# Mutations in a nanobody against a DUF2384 domain-containing protein

The target was a DUF2384 domain-containing protein from Alphaproteobacteria.

Target sequence: MKEVAHAALAEPQTPSADKGAVALRAFFNIAKAWNLDEKEQMSLLGLTSRSTLQSWKAGKVSRIDRDKLERISYILGIYKALHILLPVRQIADDWIRQPNTAPIFGGRSALDRMTAGNVGDLQIVRQYLDAERG

Starting nanobody, numbered sequentially along its chain: QVQLVESGGGLVQPGGSLRLSCAASGFTFSDAFLTWVRQAPGKGPEWIADIFFDGPVYRDDSTKGRFTISRDNAKNTLYLQMTSLKPEDTALYYCTATDLIELLRDGQSDYRGPGTQVTVSS

Predicted complex (target, then binder):
Amino acid sequence: MKEVAHAALAEPQTPSADKGAVALRAFFNIAKAWNLDEKEQMSLLGLTSRSTLQSWKAGKVSRIDRDKLERISYILGIYKALHILLPVRQIADDWIRQPNTAPIFGGRSALDRMTAGNVGDLQIVRQYLDAERG
Amino acid sequence: QVQLVESGGGLVQPGGSLRLSCAASGFTFSDAFLTWVRQAPGKGPEWIADIFFDGPVYRDDSTKGRFTISRDNAKNTLYLQMTSLKPEDTALYYCTATDLIELLRDGQSDYRGPGTQVTVSS
């Protein structure tokens, strides 16, 4: 009986509420905070199908592959790091679009780099922000 | 070990209010994506609301405007304030937590509690 209270995971009746569905809801919250348009959202997710994006926004998610989860993980980390570094919410949410003279941005915004389409670009932005925290 | 323990359920008349709590331990609460879910008899689980850093997101249904999700990171506690309760709100209510830092790990990254029963009856 006691062990039931410790192990609340792997509940079989949540097949459509797996980590993919949760990750996507978190991503769309960030997309709203950053005021991303559909093209920007698709670039960040590595999607080429607008209909898939619309289905995911409607909560119709069956399975999400590991590439998408990796992209979302970097985006969540970037969002969290920004709100640690920049306590004023509007400044943190606006940062992604600001021109940035750091060498990895070259005067362009972090969002410009992040929407270049490669998961490695997301990783680079995350690593930059991790370095700024420490 | 990870624990999620819900409380605050019970029997209430239609139009009443309840505040549910979900006490959490064993993980970094402030990093978690937190959710309230309910499951009525004979039905599948229904997502009610999520809460993350930037605030809550509610399902667009009959609970919207009546239920409010909130969190207190200092107390590692998630809340659901329910008002204007209806008989159709009768269900087992449970919380879930997804550890966003461990999202890609093959092991356990999402957790749920055993739930607290809410019964709305005349």

All structures and binding outcomes described here were computed rather than measured.

## Trial 1: D31I/L104Y

D31I/L104Y was predicted to impair binding severely, so the starting design was kept. In CDR1, D31 had formed a salt bridge with target K80, while L104 in CDR3 had rested against target L69, E70 and S73. The mutant could not be placed reliably on the target. Losing the charge or enlarging the leucine could each have been responsible.

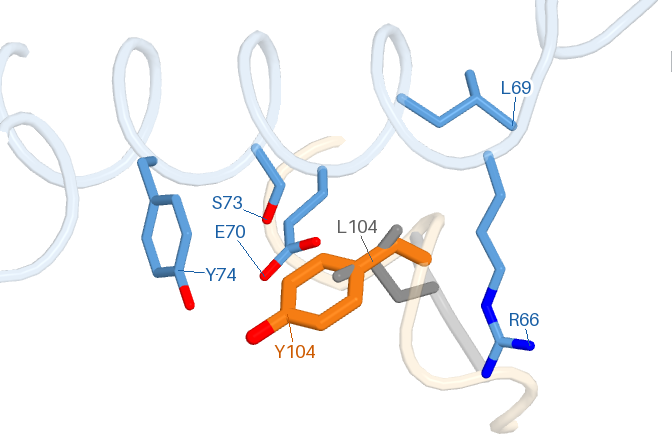
L104Y beside target R66, L69, E70 and S73, with the old side chain in gray, the new one in orange and target residues in blue. These views use one predicted model apiece and draw its polar contacts as dashes; the text goes by what most predictions agree on, which may be fewer bonds.

## Trial 2: V57T/S109P

V57T/S109P left the score essentially unchanged and was not retained. Binder position 57, in CDR2, only grazed target N29 as either valine or threonine. In CDR3, proline removed the hydrogen bond from S109 to target K19. The pose shifted, however, and binder Q108 gained a backbone hydrogen bond to that lysine while binder F52 reached target Y79, possibly offsetting the loss.

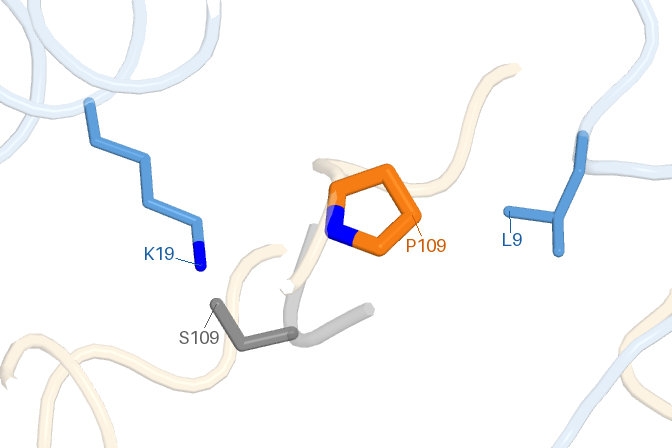
S109P near target L9 and K19, with the old binder superimposed on the new pose.

## Trial 3: F52R/D110F

By the score, F52R/D110F was inferior to the starting design, and it was dropped. F52 in CDR2 had lain against target A26 and L76, whereas D110 in CDR3 had no stable partner. The mutant's placement was too uncertain to assign contacts. A charged arginine probably suited that nonpolar patch poorly, although D110F may also have contributed.

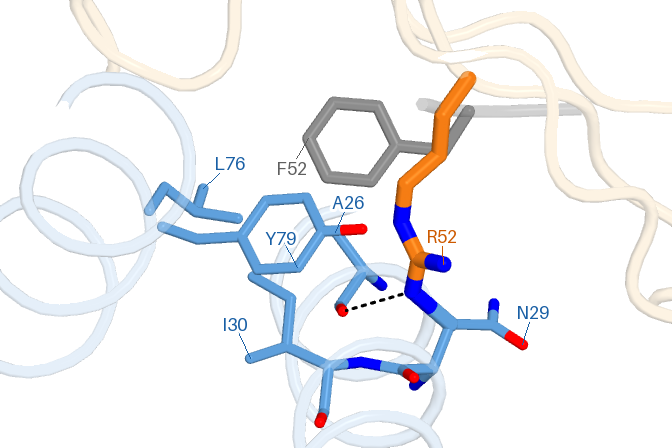
F52R among target A26, N29, I30, L76 and Y79.

## Trial 4: D31E/F52R

D31E/F52R proved far inferior by the score, leaving the starting design in place. Again, no dependable binding arrangement emerged. Glutamate preserved the negative charge that binder D31 had offered target K80, so suspicion fell more on the arginine, which replaced a hydrophobic ring beside target A26 and L76. Neither mutation was tested alone.

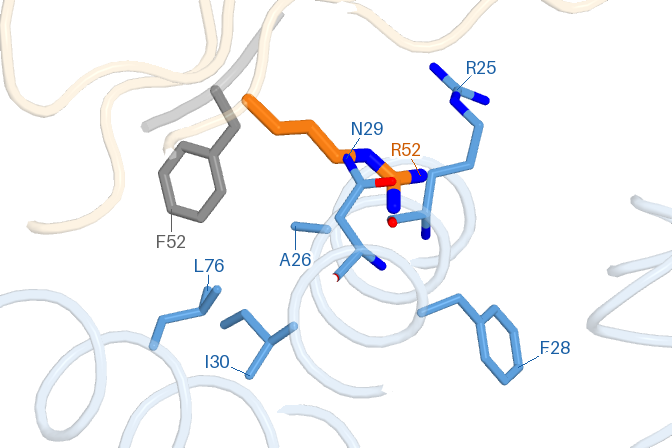
F52R near target A26, N29, I30 and L76, with the variant superimposed on the earlier design's pose.

## Trial 5: F52L/T98Y

F52L/T98Y was predicted to improve binding and became the best design so far. In a shifted pose, binder L52 gave up target A26, kept L76 and added N29, I30 and Y79. In CDR3, Y98 retained the threonine's contact with target V22 and extended to K19.

Leucine may have fitted between the target's helices more readily than a flat ring while remaining hydrophobic, and tyrosine offered a longer reach. Both positions gained contacts, so neither could take sole credit.

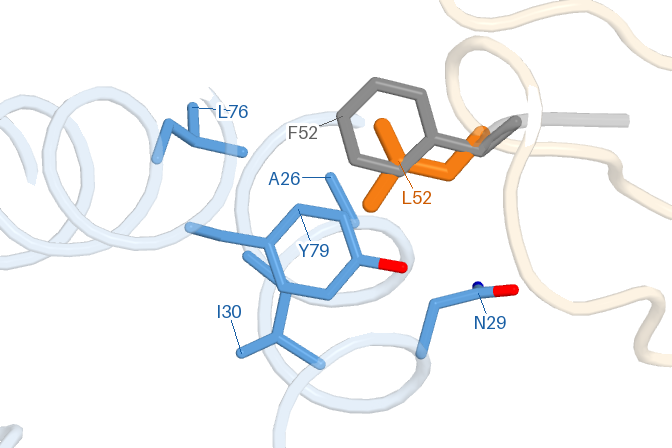
F52L among target A26, N29, I30, L76 and Y79.

## Trial 6: L52E/R105Q

L52E/R105Q was rejected as inferior by the score to the best design so far. Where binder L52 had been well seated, glutamate merely brushed target A26, N29, I30 and Y79. In CDR3, Q105 lacked the backbone hydrogen bond that R105 had made to target K19, and neighbouring L104 lost target S73.

New contacts from binder D50 to target N29 and from binder P56 to target R89 did not make up the difference. Together with the arginine trials, this suggested that position 52 disfavored either charge.

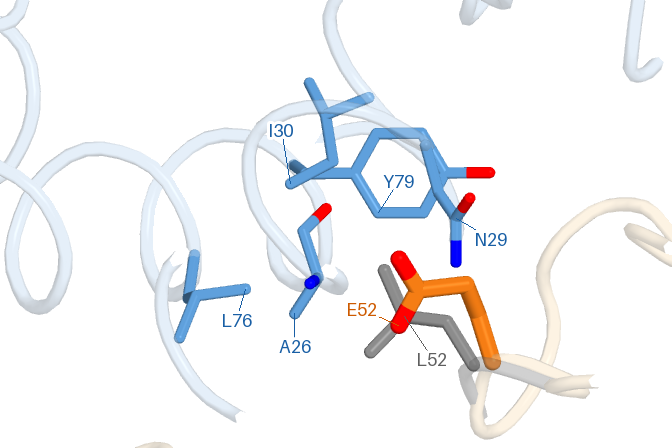
L52E among target A26, N29, I30, L76 and Y79.

## Trial 7: F33S/P56Q

Predicted binding was impaired by F33S/P56Q, which was set aside. The F33 ring in CDR1 had covered target V22, R25 and A26, and serine made no lasting contact in its place. In CDR2, Q56 exchanged the proline's contact with target A33 for hydrogen bonds to N29 and Y79.

As the pose moved, binder L52 traded target I30 and Y79 for A26, and binder D54 traded target R89 for Y79. The added hydrogen bonds apparently could not replace the lost hydrophobic packing.

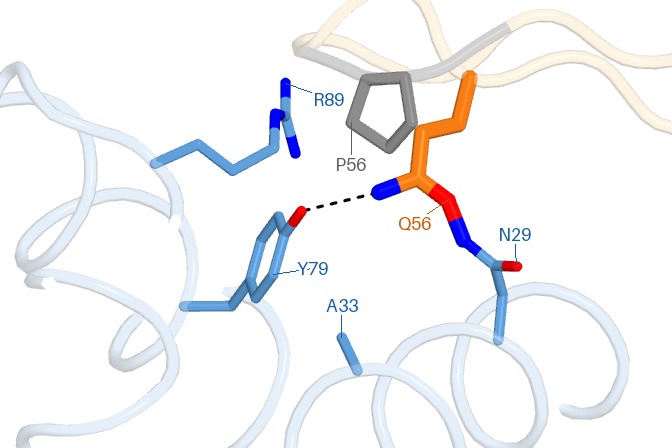
P56Q beside target N29, A33, Y79 and R89.

## Trial 8: F53V/D110M

F53V/D110M was inferior by the score and was not carried forward. F53 in CDR2 had leaned on target Y79 and K80, but the shorter valine held neither. M110 only skimmed target D18 and V22, whereas D110 had touched target Q13 while lying near the like-charged D18. Binder L103 also lost target A23. Any relief from charge repulsion seemed to be outweighed by the lost packing.

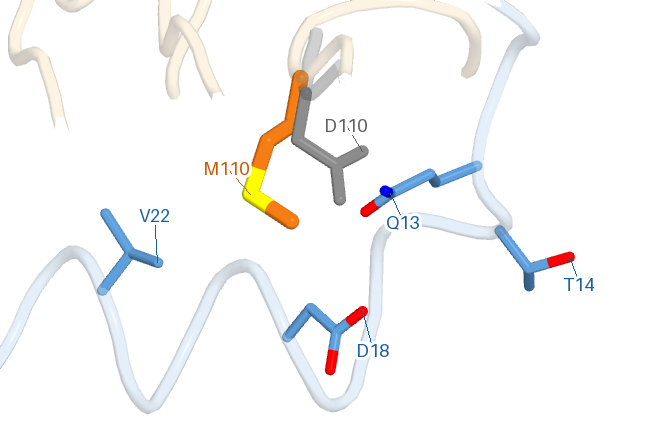
D110M near target Q13, T14, D18 and V22.

## Trial 9: S30P/S109F

S30P/S109F was superior by the score and joined F52L/T98Y in the best design so far. Binder S109 had no consistent partner by this stage, whereas F109 lay across target K19 and V22. Binder Y98 lost its contact with that lysine, and binder E102 gained a backbone hydrogen bond to it.

In CDR1, S30 had only grazed target K80, and P30 made no persistent contact. Covering the target's valine and the lysine's hydrocarbon stem with a ring was a plausible source of the gain, though proline might also have helped by stiffening its loop.

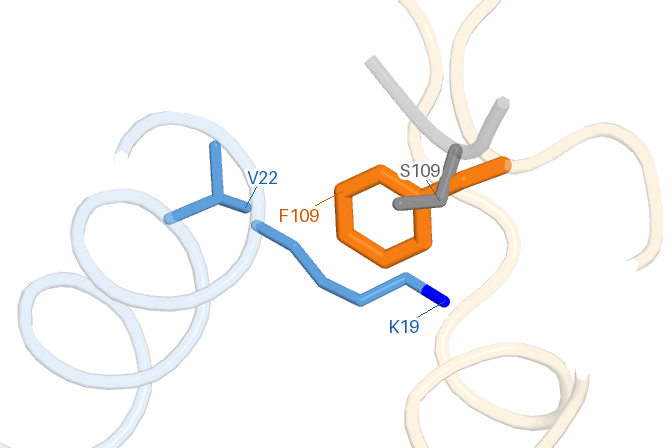
S109F beside target K19 and V22.

## Trial 10: F53Y/P56S

F53Y/P56S was predicted to impair binding greatly and was discarded. Binder F53 had contacted target L76, Y79 and K80, but in the shifted pose Y53 kept only K80. S56 formed hydrogen bonds to target Y79 and R89, where proline had scarcely reached R89. Binder D54 also gained a hydrogen bond to target Y79 and a salt bridge with R89.

Meanwhile, binder L52 lost target I30 and L76, and binder F33 lost target R25. As in trial 7, replacing P56 came with more polar contacts but a loss of central packing, which may have mattered more.

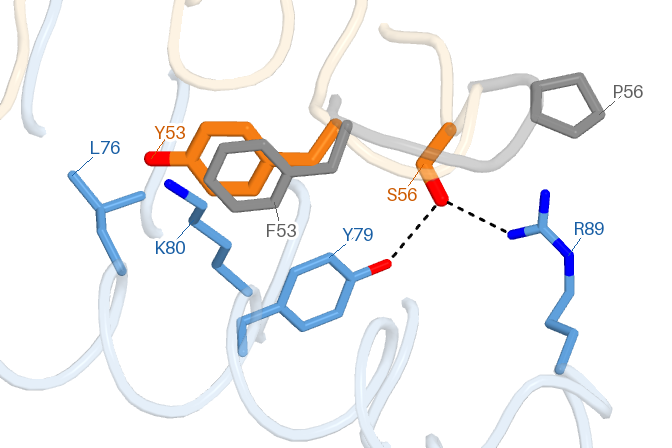
F53Y/P56S near target L76, Y79, K80 and R89.

## Trial 11: D31E/T35I

D31E/T35I made no appreciable difference to predicted binding and was not adopted. Binder E31 preserved the salt bridge with target K80 and also lay against it. Further along CDR1, I35 lost the threonine's marginal contact with target R25. Binder D50 gained a hydrogen bond to target N29, and binder Y58 met target R25, without evident benefit. Either acid appeared acceptable at position 31, which strengthened the suspicion of F52R in trial 4.

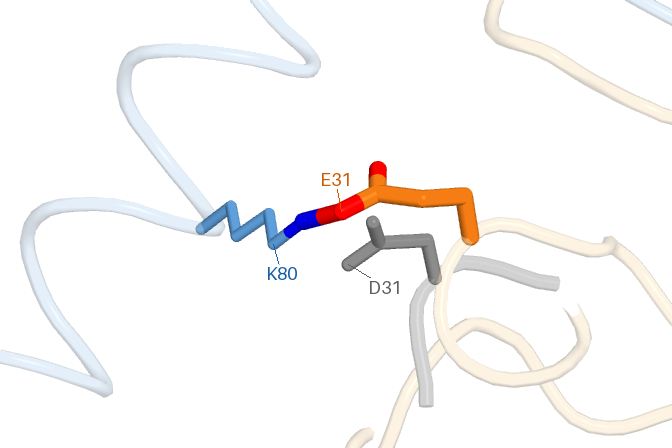
D31E beside target K80.

## Trial 12: D31W/D50Y

By the score, D31W/D50Y was inferior, and both aspartates were kept. Binder D31 had paired with target K80, and D50 in CDR2 with target R25. Both salt bridges vanished, with W31 resting on target K80 and I84 and Y50 on target N29. The altered pose also brought binder framework residues P45 and R112 against target P15 and T14, respectively. Aromatic bulk seemed a poor substitute for charge pairing, though the cost at each site was unresolved.

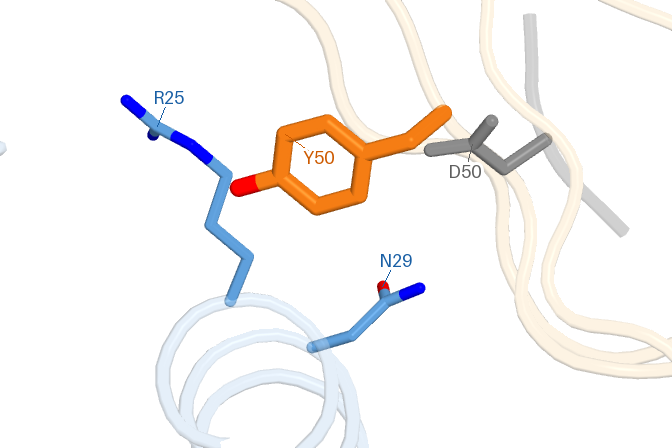
D50Y beside target R25 and N29.

## Trial 13: F53Y/G55T

Predicted binding improved with F53Y/G55T, and both mutations entered the best design so far. In CDR2, G55 had hardly reached target R89, whereas T55 settled against target N29, K32 and A33 and made a backbone hydrogen bond to N29. Y53 kept target Y79 and exchanged L76 and K80 for H83.

Nearby, binder P56 gained a backbone hydrogen bond to target K32, and binder D54 replaced its backbone hydrogen bond to target R89 with a salt bridge. Binder L52 lost target L76. Since F53Y had also appeared in the much poorer trial 10, the difference lay in its neighbours: T55 with an intact P56 probably fitted the loop more closely to the target helix.

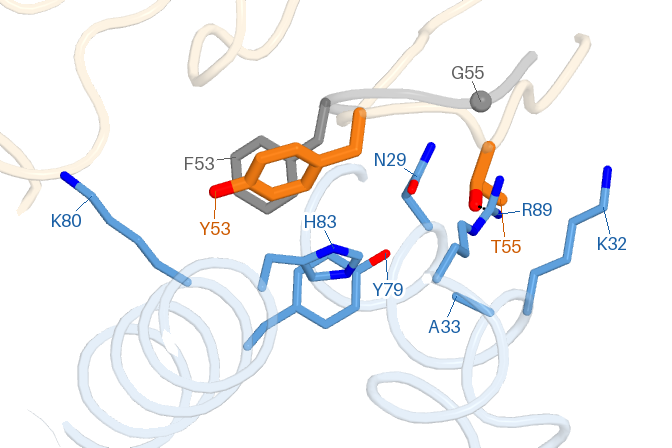
F53Y/G55T near target N29, K32, A33, Y79 and H83, with the old binder superimposed on the new pose.

## Trial 14: L103K/L104I

L103K/L104I was far inferior by the score and went no further. Binder L103 had nestled among target K19, A23, L69, I72 and S73, but lysine found no stable contact. I104 kept target L69 and S73 while losing R66 and E70.

The pose changed, bringing binder I101 to target S73, L76 and G77 but costing binder F33, L52 and D54 some of their packing. Placing a charge in a largely hydrophobic pocket was the likeliest cause, although isoleucine's different branching could have added to it.

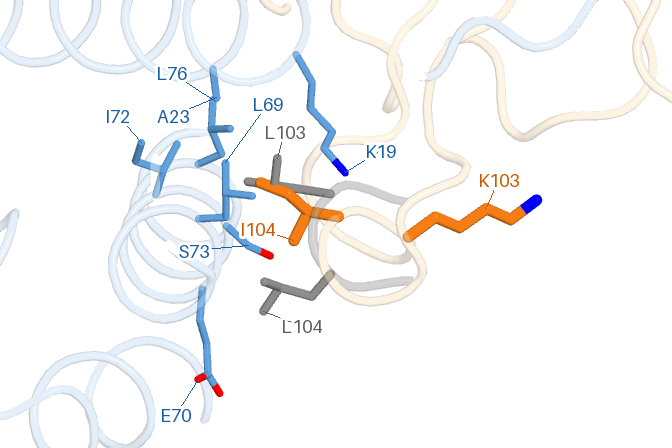
L103K/L104I among target K19, A23, L69, E70, I72 and S73.

## Trial 15: Y53T/L104Y

A large impairment of binding was predicted for Y53T/L104Y, so neither mutation was kept. T53 held target Y79 but lost H83. Y104 retained target R66 and E70 but lost L69 and S73. With the pose displaced, binder T55 came away from target N29 and K32, although binder D31 gained packing against target K80.

Both trials containing L104Y fared very poorly, and both that removed the ring at position 53 were inferior, so either mutation could have done the damage.

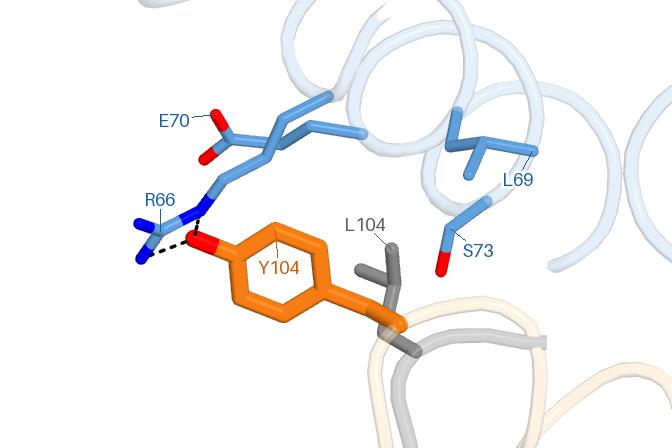
L104Y beside target R66, L69, E70 and S73.

## Trial 16: F33E/T55H

F33E/T55H was inferior by the score and was not retained. E33 formed a salt bridge with target R25 but gave up the ring's contacts with V22 and A26. Binder D50 lost its own bridge to that arginine in the shifted pose, so one charge pair merely replaced another.

H55 kept only target A33, losing N29 and K32, and binder L52 and Y53 lost target Y79 and H83, respectively. Scattered gains, such as binder W47 meeting target P15, apparently did not compensate.

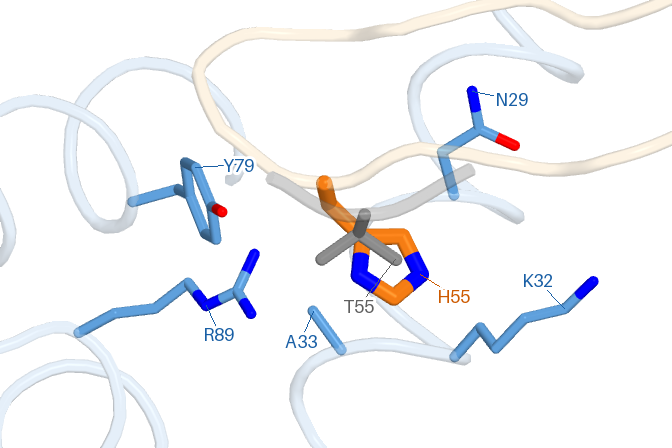
T55H near target N29, K32, A33, Y79 and R89.

## The final design: S30P/F52L/F53Y/G55T/T98Y/S109F

The best design overall combined the mutations from trials 5, 9 and 13. It was far superior to the start by the score, and its interface was modelled with confidence.

Final sequence: QVQLVESGGGLVQPGGSLRLSCAASGFTFPDAFLTWVRQAPGKGPEWIADILYDTPVYRDDSTKGRFTISRDNAKNTLYLQMTSLKPEDTALYYCTAYDLIELLRDGQFDYRGPGTQVTVSS

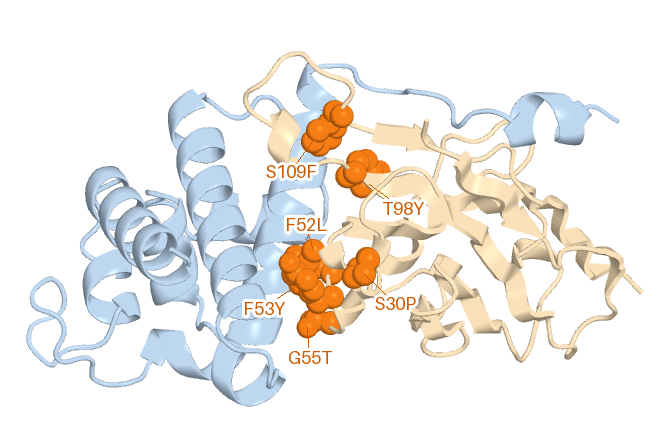
The whole final complex, with the target in pale blue, the binder in pale orange and side chains that differ from the start as orange spheres.

## What the predictions favored

The predictions favored hydrophobic binder side chains against the target's helices. Binder F33 covered target V22, R25 and A26, and binder L52 sat against target N29, I30 and Y79. In CDR3, L100 met target L76, while L103 and L104 occupied the surface around target L69 and S73. The rings of binder Y98 and F109 met target V22, and binder E102 and R105 held target K19 through backbone hydrogen bonds.

Around this core, the preferred designs matched acids to the target's basic residues, with binder D31, D50 and D54 pairing with target K80, R25 and R89, respectively. Glutamate was also tolerated at binder position 31. CDR2 did best with an aromatic residue at 53, threonine at 55 and proline at 56, which engaged target Y79, H83 and the stretch from N29 to A33.

Because mutations came in pairs, individual preferences remained inferences. The predictions argued against charge at binder positions 33, 52 and 103, small side chains at 33 and 53, tyrosine at 104, polar replacements for P56, and exchanging the acids at 31 and 50 for hydrophobic bulk. Extra hydrogen bonds or salt bridges were generally unrewarding when much of the hydrophobic packing was lost with them.